Target, a thioredoxin-dependent peroxiredoxin from Bacillota: MSNIKDYFNEEFINKYKGHNLIVYFYPKDNTPGCTTEAIEFTEKKDDFEKLNTKIVGISKDSEKSHENFTKKHNLNLDLISDKEKVLHDKFNVIKPKKMYGKEVMGTERSTFIFDVDGKLIKEYRKVKVKGHVEEVYNFMKEFLNE

Starting design, a 70-residue minibinder: SLDIDAFVDKLTDFLMDEHVAFVKRLRRENPGVSEDTIQRLHDMGEEMLIFMDIELREMHAEMEALKNGQ

In silico complex, binder last:
Amino acid sequence: MSNIKDYFNEEFINKYKGHNLIVYFYPKDNTPGCTTEAIEFTEKKDDFEKLNTKIVGISKDSEKSHENFTKKHNLNLDLISDKEKVLHDKFNVIKPKKMYGKEVMGTERSTFIFDVDGKLIKEYRKVKVKGHVEEVYNFMKEFLNE
Amino acid sequence: SLDIDAFVDKLTDFLMDEHVAFVKRLRRENPGVSEDTIQRLHDMGEEMLIFMDIELREMHAEMEALKNGQ
Repeated sequence: MSNIKDYFNEEFINKYKGHNLIVYFYPKDNTPGCTTEAIEFTEKKDDFEKLNTKIVGISKDSEKSHENFTKKHNLNLDLISDKEKVLHDKFNVIKPKKMYGKEVMGTERSTFIFDVDGKLIKEYRKVKVKGHVEEVYNFMKEFLNE
Repeated sequence: SLDIDAFVDKLTDFLMDEHVAFVKRLRRENPGVSEDTIQRLHDMGEEMLIFMDIELREMHAEMEALKNGQ
């Protein structure tokens, strides 16, 4: 079974040690869907904290873009800049998409959940933003029997 | 030399801001507009700007590879 150690270095793992971890991938800062997803995770952050659960968002945007995105929408999330696509490749979230008659390689909106032992317990792919944060929250409640 | 990340981020952020403002105005001025119409507008704008971001970065990478003999 997949474990957080298969994806992240020890420094990252130690940062979130003792918590469940939601890791979500999104295509681009400041687009309507990506903004809604980040705002909804921000709004739900305290509810996830009550479930001992931390949230990390990952995109290919620069750290500067993440700073601007955070300030612009009053986000309160850890955001990782994966410009070199190391994490994108490990999670296999770069997928071919047909856009305007051309095949491009784009980020598949996805969410991965690790438990306190670092075990990957849930994987969402081809995520549609509407209702997704609530879906994840309800999963965590059921998983933790809360 | 051109900082492609800074260029693409500023351009796409500006265009996305304009798109979002347009859709908000449409909703405000036309309360009877269907949610399907609003969603289609959001989807169109997001897809166009994600495509533009991908393509501009790919084109820049190709130009840099040719410059470096790769």

The site centered on target residues P27 to T35, where a loop runs into a helix. It was flanked by target K72, K83 and R109 and by the segment from M99 to V104, which offered a hydrophobic surface. The binder presented two helices. Helix 1 lay against target K28, N30 and P32 and formed salt bridges with K72 and K83, while helix 2 reached from target P32 to the hydrophobic surface. All structures and binding changes described here were computed predictions, not measurements.

In round 1, V8I+E18Q+E47K+E55Q increased predicted affinity over the starting design. Binder K47 kept the glutamate's contact with target M99 and added Y100, plausibly because lysine's long aliphatic stem suits an aromatic ring. Q55 gave up a salt bridge to target K102, and positions 8 and 18 made no lasting contact. No single substitution could be credited. All four were carried into the parent, the best design so far, on which the next round was built and judged.

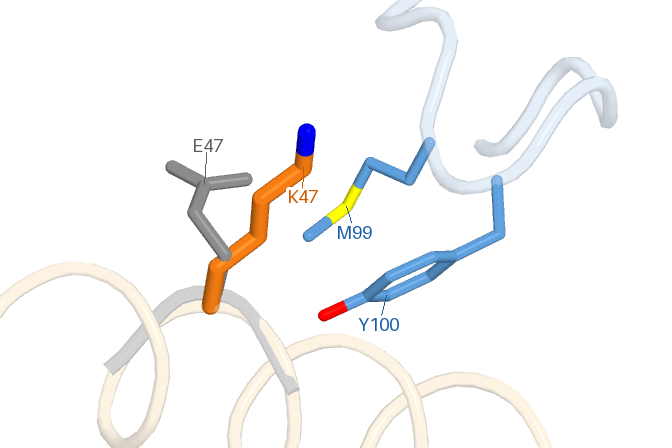
E47K beside target M99 and Y100, with the old side chain in gray, the new one in orange and target residues in blue. In every panel, a dashed line is a polar contact in that particular model; the discussion ignores those that don't recur across predictions.

Round 2, K47D+I50V+F51M+Q55E, was strongly disfavored by the calculation. The variant could not be placed reliably, so its contacts were unknown. In the parent, I50 and F51 on helix 2 together covered target P27, M99, Y100 and V104. A smaller valine and a flexible methionine may have covered this surface poorly, although two charges changed as well.

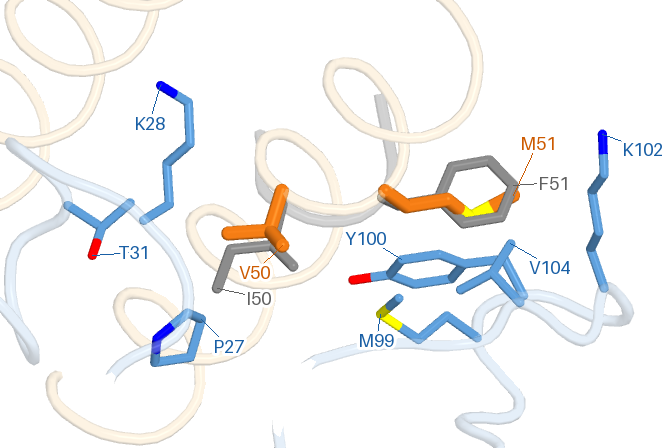
F51M and I50V with target P27, M99, Y100 and V104.

In round 3, D13H+M16H+H42Y+M44I sharply decreased predicted affinity. No dependable binding mode emerged. The parent's M16 had rested on target N30, T31 and P32, and its H42 on P32, whereas D13 and M44 only grazed the target. A polar ring at 16 or a larger one at 42 could have spoiled the fit around the proline.

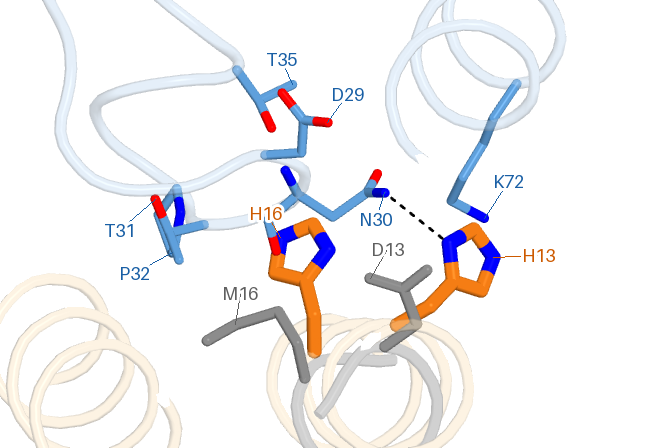
M16H and D13H with target N30, T31, P32 and K72.

Round 4 introduced D5E+H42F+I50K, which the calculation strongly disfavored. The binder's position again became uncertain. In the parent, D5 paired with target K83, H42 met P32, and I50 sat against P27 and M99. Putting a charge into that last, nonpolar contact was a plausible cause, but it was not tested alone.

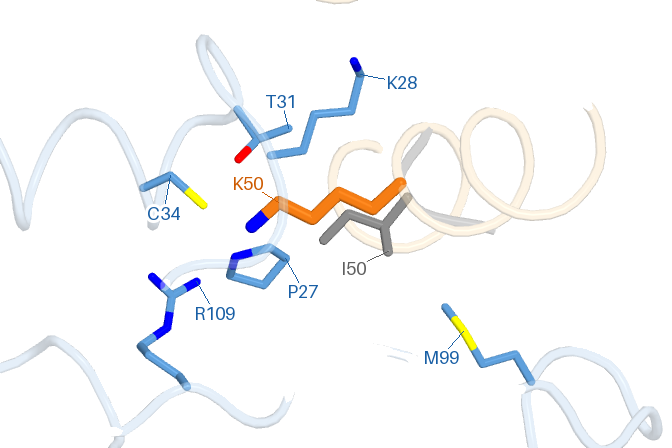
I50K, laid onto the parent's pose, with target P27, T31, M99 and R109.

In round 5, the single substitution E46I caused a large decrease in predicted affinity. Binder E46 on helix 2 had hydrogen-bonded to target T31 and the G33 backbone and formed a salt bridge with R109. Isoleucine kept only the contact with target P32, which binder M16 and H42 both lost. A carboxylate probably suited this spot because the start of a helix exposes backbone NH groups, here with an arginine close by.

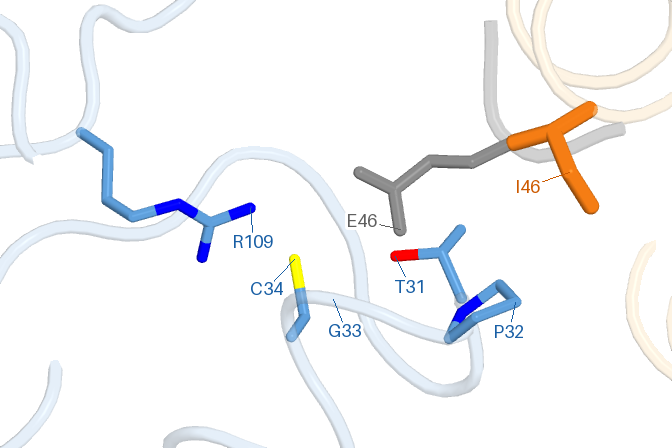
E46I with target T31, P32, G33 and R109.

Round 6 tested H42N, and predicted affinity increased greatly. Like the histidine, the asparagine on helix 2 lay against target P32. The differences appeared on helix 1, where D9 traded a hydrogen bond to target S62 for contact with S65, T12 reached target N30, and D13 gained a salt bridge to target K72. The smaller side chain may have let the whole binder settle more favorably. This variant became the parent.

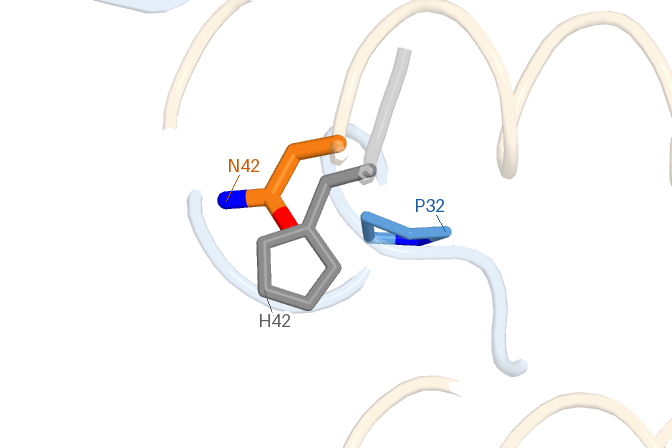
H42N beside target P32.

In round 7, D53S decreased predicted affinity. Serine on helix 2 still touched target K28 but could not replace the aspartate's salt bridge, and binder T12 lost its hydrogen bond to the same lysine. This suggested that K28 was better served by a charged partner than by contact alone.

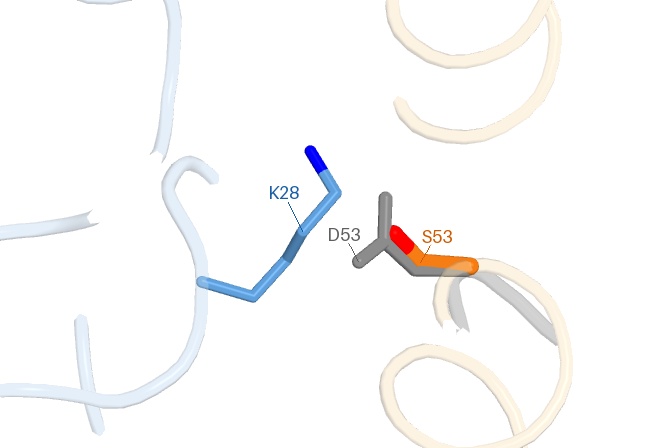
D53S beside target K28.

Round 8, D13I, left predicted affinity about the same, and the parent was retained. Binder D13 had made a hydrogen bond to target N30 and a salt bridge to K72, and isoleucine leaned against both residues instead. Nonpolar contact apparently made up for the polar bonds. The hydrogen bond from binder T12 to target K28 was lost here too, making it a less likely explanation for round 7.

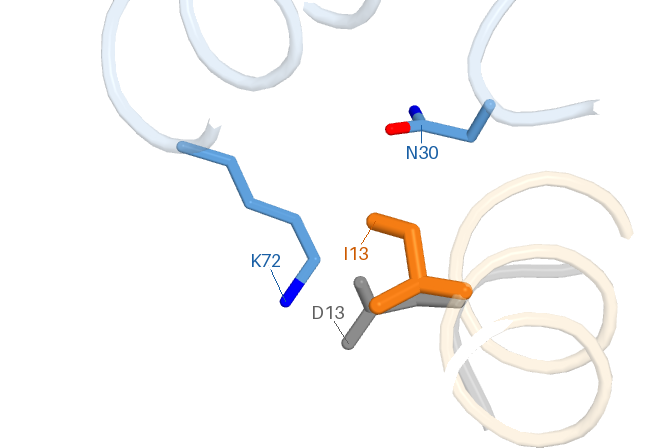
D13I with target N30 and K72.

In round 9, T12S was neither favored nor disfavored by the calculation and was not kept. Serine on helix 1 preserved the hydrogen bond to target K28 but, lacking threonine's methyl group, no longer fitted closely against K28 and N30. Binder E46 also lost some contact with target T31, P32 and C34. These interactions seemed to matter little.

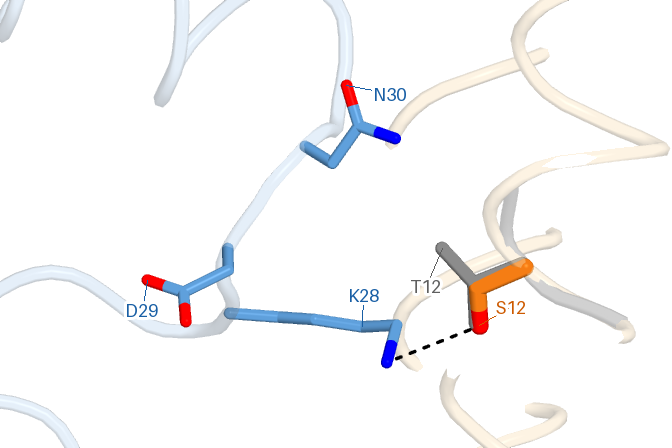
T12S with target K28, D29 and N30.

Round 10 combined I8R+E46D+K47T+L49K, and predicted affinity decreased steeply. Binder R8 and K49 both brought positive charge toward target K28, which lost its contacts with binder T12 while gaining a salt bridge from binder D9. D46 kept hydrogen bonds to target T31 and G33 but lost the bridge to R109, and T47 still met target M99 and Y100. Repulsion or the missing bridge may have outweighed new hydrogen bonds from K49 to the target backbone at D29 and N30.

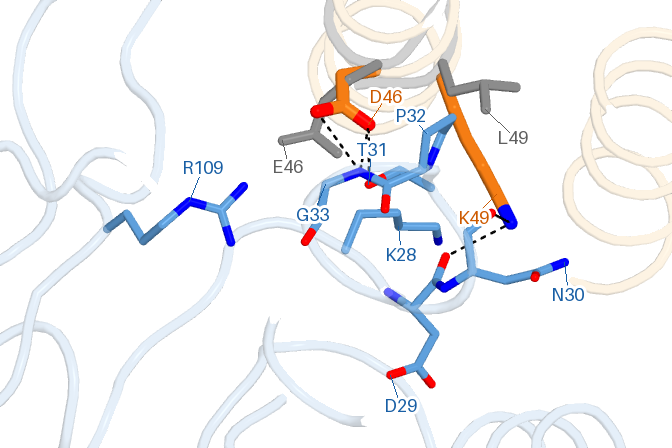
E46D and L49K with target K28, D29, N30, T31, G33 and R109.

In round 11, D13S+K47D+Q55E made no appreciable difference to predicted affinity, so the parent stood. Binder S13 hydrogen-bonded to target K72 in place of the salt bridge, and D47 kept target M99 but lost Y100. Binder E55 and E58 both paired with target K102, perhaps offsetting those losses. Tolerance of K47D+Q55E here pointed to I50V or F51M as the trouble in round 2, although the background differed.

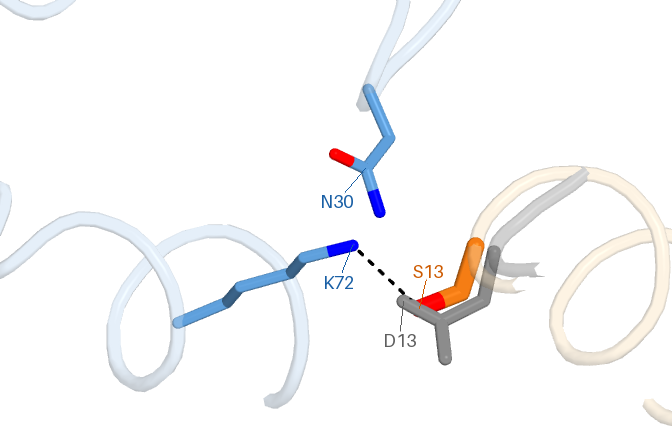
D13S with target N30 and K72.

Round 12, N42D, was heavily disfavored by the calculation. Aspartate is nearly the same shape as asparagine and still touched target P32, yet helix 1 lost close contacts with target K28, N30 and S65. Small size was evidently not enough at position 42. The neutral amide seemed to matter, though the local contact did not show why.

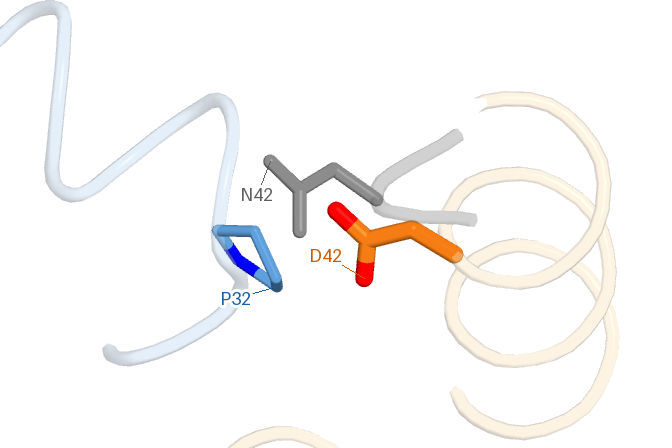
N42D beside target P32.

In round 13, I50W greatly decreased predicted affinity. Tryptophan retained the isoleucine's contacts with target P27 and M99 and extended to K97, G106 and T107. No lost contact accounted for the result. The bulky ring may simply have fitted poorly in a space suited to a compact, branched side chain.

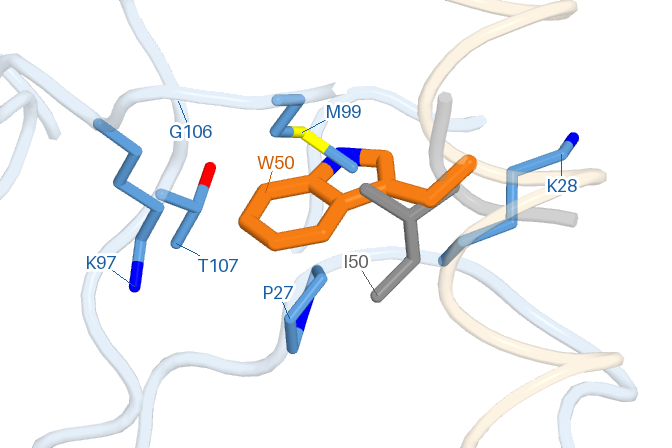
I50W with target P27, K97, M99, G106 and T107.

Round 14 brought D13N+D17P+E46D+D53G, with a large decrease in predicted affinity. No trustworthy arrangement of the complex was obtained. The substitutions removed the acids at 13 and 17 that paired with target K72 and the one at 53 that paired with target K28, and shortened the one facing target R109. Proline and glycine also tend to destabilize helices, so several causes were possible.

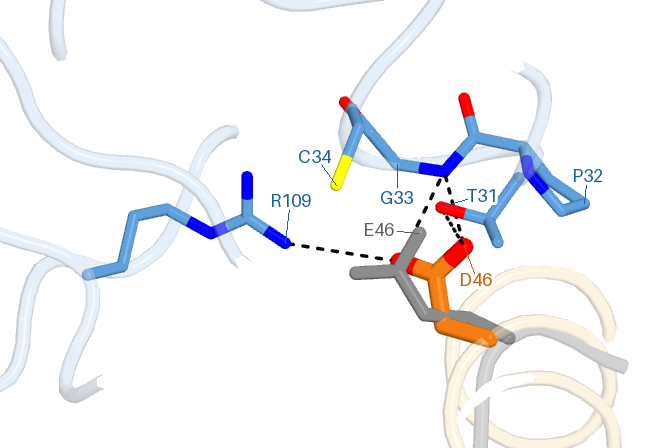
E46D with target T31, P32, G33, C34 and R109.

In round 15, I8L+D13S+K47D+Q55E left predicted affinity essentially unchanged and was not adopted. As in round 11, binder S13 hydrogen-bonded to target K72, D47 lost target Y100, and E55 and E58 bridged to target K102. I8 had only brushed target K28, and leucine made no persistent contact, consistent with a conservative exchange at the edge of the interface.

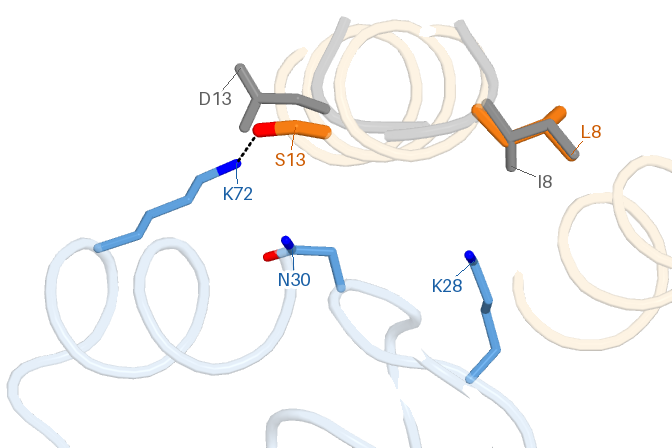
D13S and I8L with target K28, N30 and K72.

Round 16, L2F+E46D+E58Q, was favored by the calculation and gave the new parent. Binder D46 made fewer contacts than the glutamate, but it held the hydrogen bonds to target T31 and G33 and, unlike in round 10, the salt bridge to R109. Position 2, in a loop, stayed off the target, and Q58 gave up a marginal contact with target K102. The contacts did not explain the gain, and no substitution was isolated.

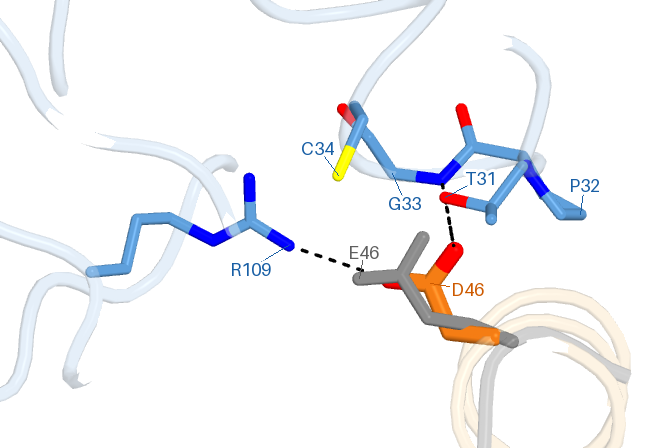
E46D among target T31, P32, G33, C34 and R109.

In round 17, D9E+L49I+D53A sharply decreased predicted affinity. The variant had no well-defined placement on the target. In the parent, D9 engaged target S65 and N68, L49 lay against target T31, and D53 paired with target K28. Losing that salt bridge agreed with round 7, but the larger drop suggested a further cost from the alanine or the other substitutions.

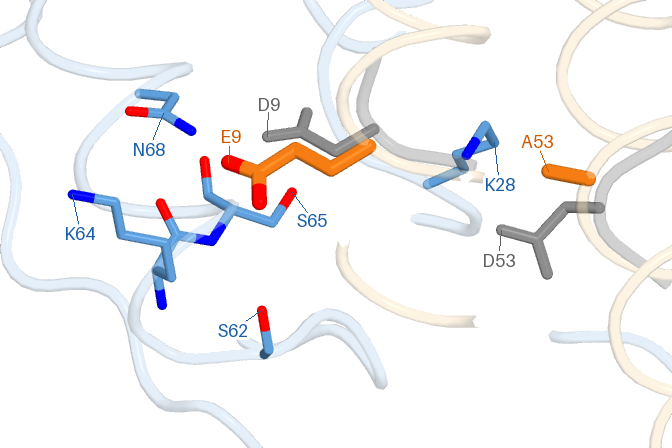
D9E and D53A, laid onto the parent's pose, with target K28, S65 and N68.

The best design overall came from round 16. It carried L2F+V8I+E18Q+H42N+E46D+E47K+E55Q+E58Q, its interface was modelled with confidence, and its predicted affinity was far higher than that of the starting design.

Final sequence: SFDIDAFIDKLTDFLMDQHVAFVKRLRRENPGVSEDTIQRLNDMGDKMLIFMDIQLRQMHAEMEALKNGQ

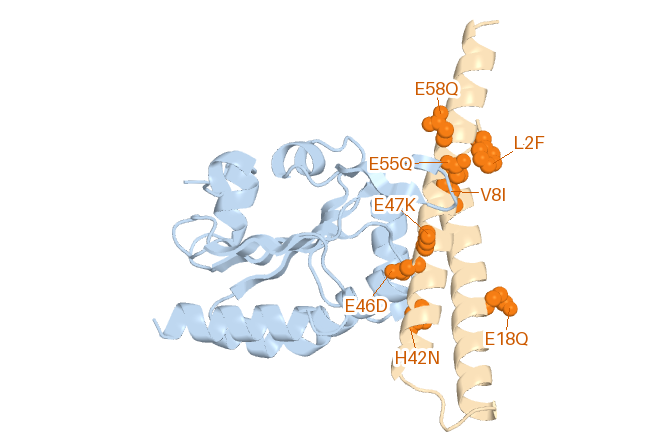
The whole final complex, with the target in pale blue, the binder in pale orange and side chains that differ from the start as orange spheres.

Taken together, the predictions favored acidic anchors on binder helix 2. Position 46 called for glutamate or aspartate, able to reach target T31, the G33 backbone and R109, and position 53 for an aspartate facing target K28. Beside target P32, a small neutral amide at binder position 42 was preferred over histidine or aspartate. The target's hydrophobic surface around P27, M99 and Y100 was best matched by binder I50, with F51 alongside. Binder F51 and M16, which covered the target loop, appeared worth keeping nonpolar and at their present size, although each was changed only in combination.

The calculation was more permissive at binder positions 12, 13, 47 and 55, where alternatives often kept or traded contacts at little cost. It disfavored removing the acid at 46 or 53, adding one at 42, and placing tryptophan at 50. On the weaker evidence of combined substitutions, it also argued against a smaller or charged residue at 50, positive charge near target K28, and proline or glycine within the binder's contacting helices.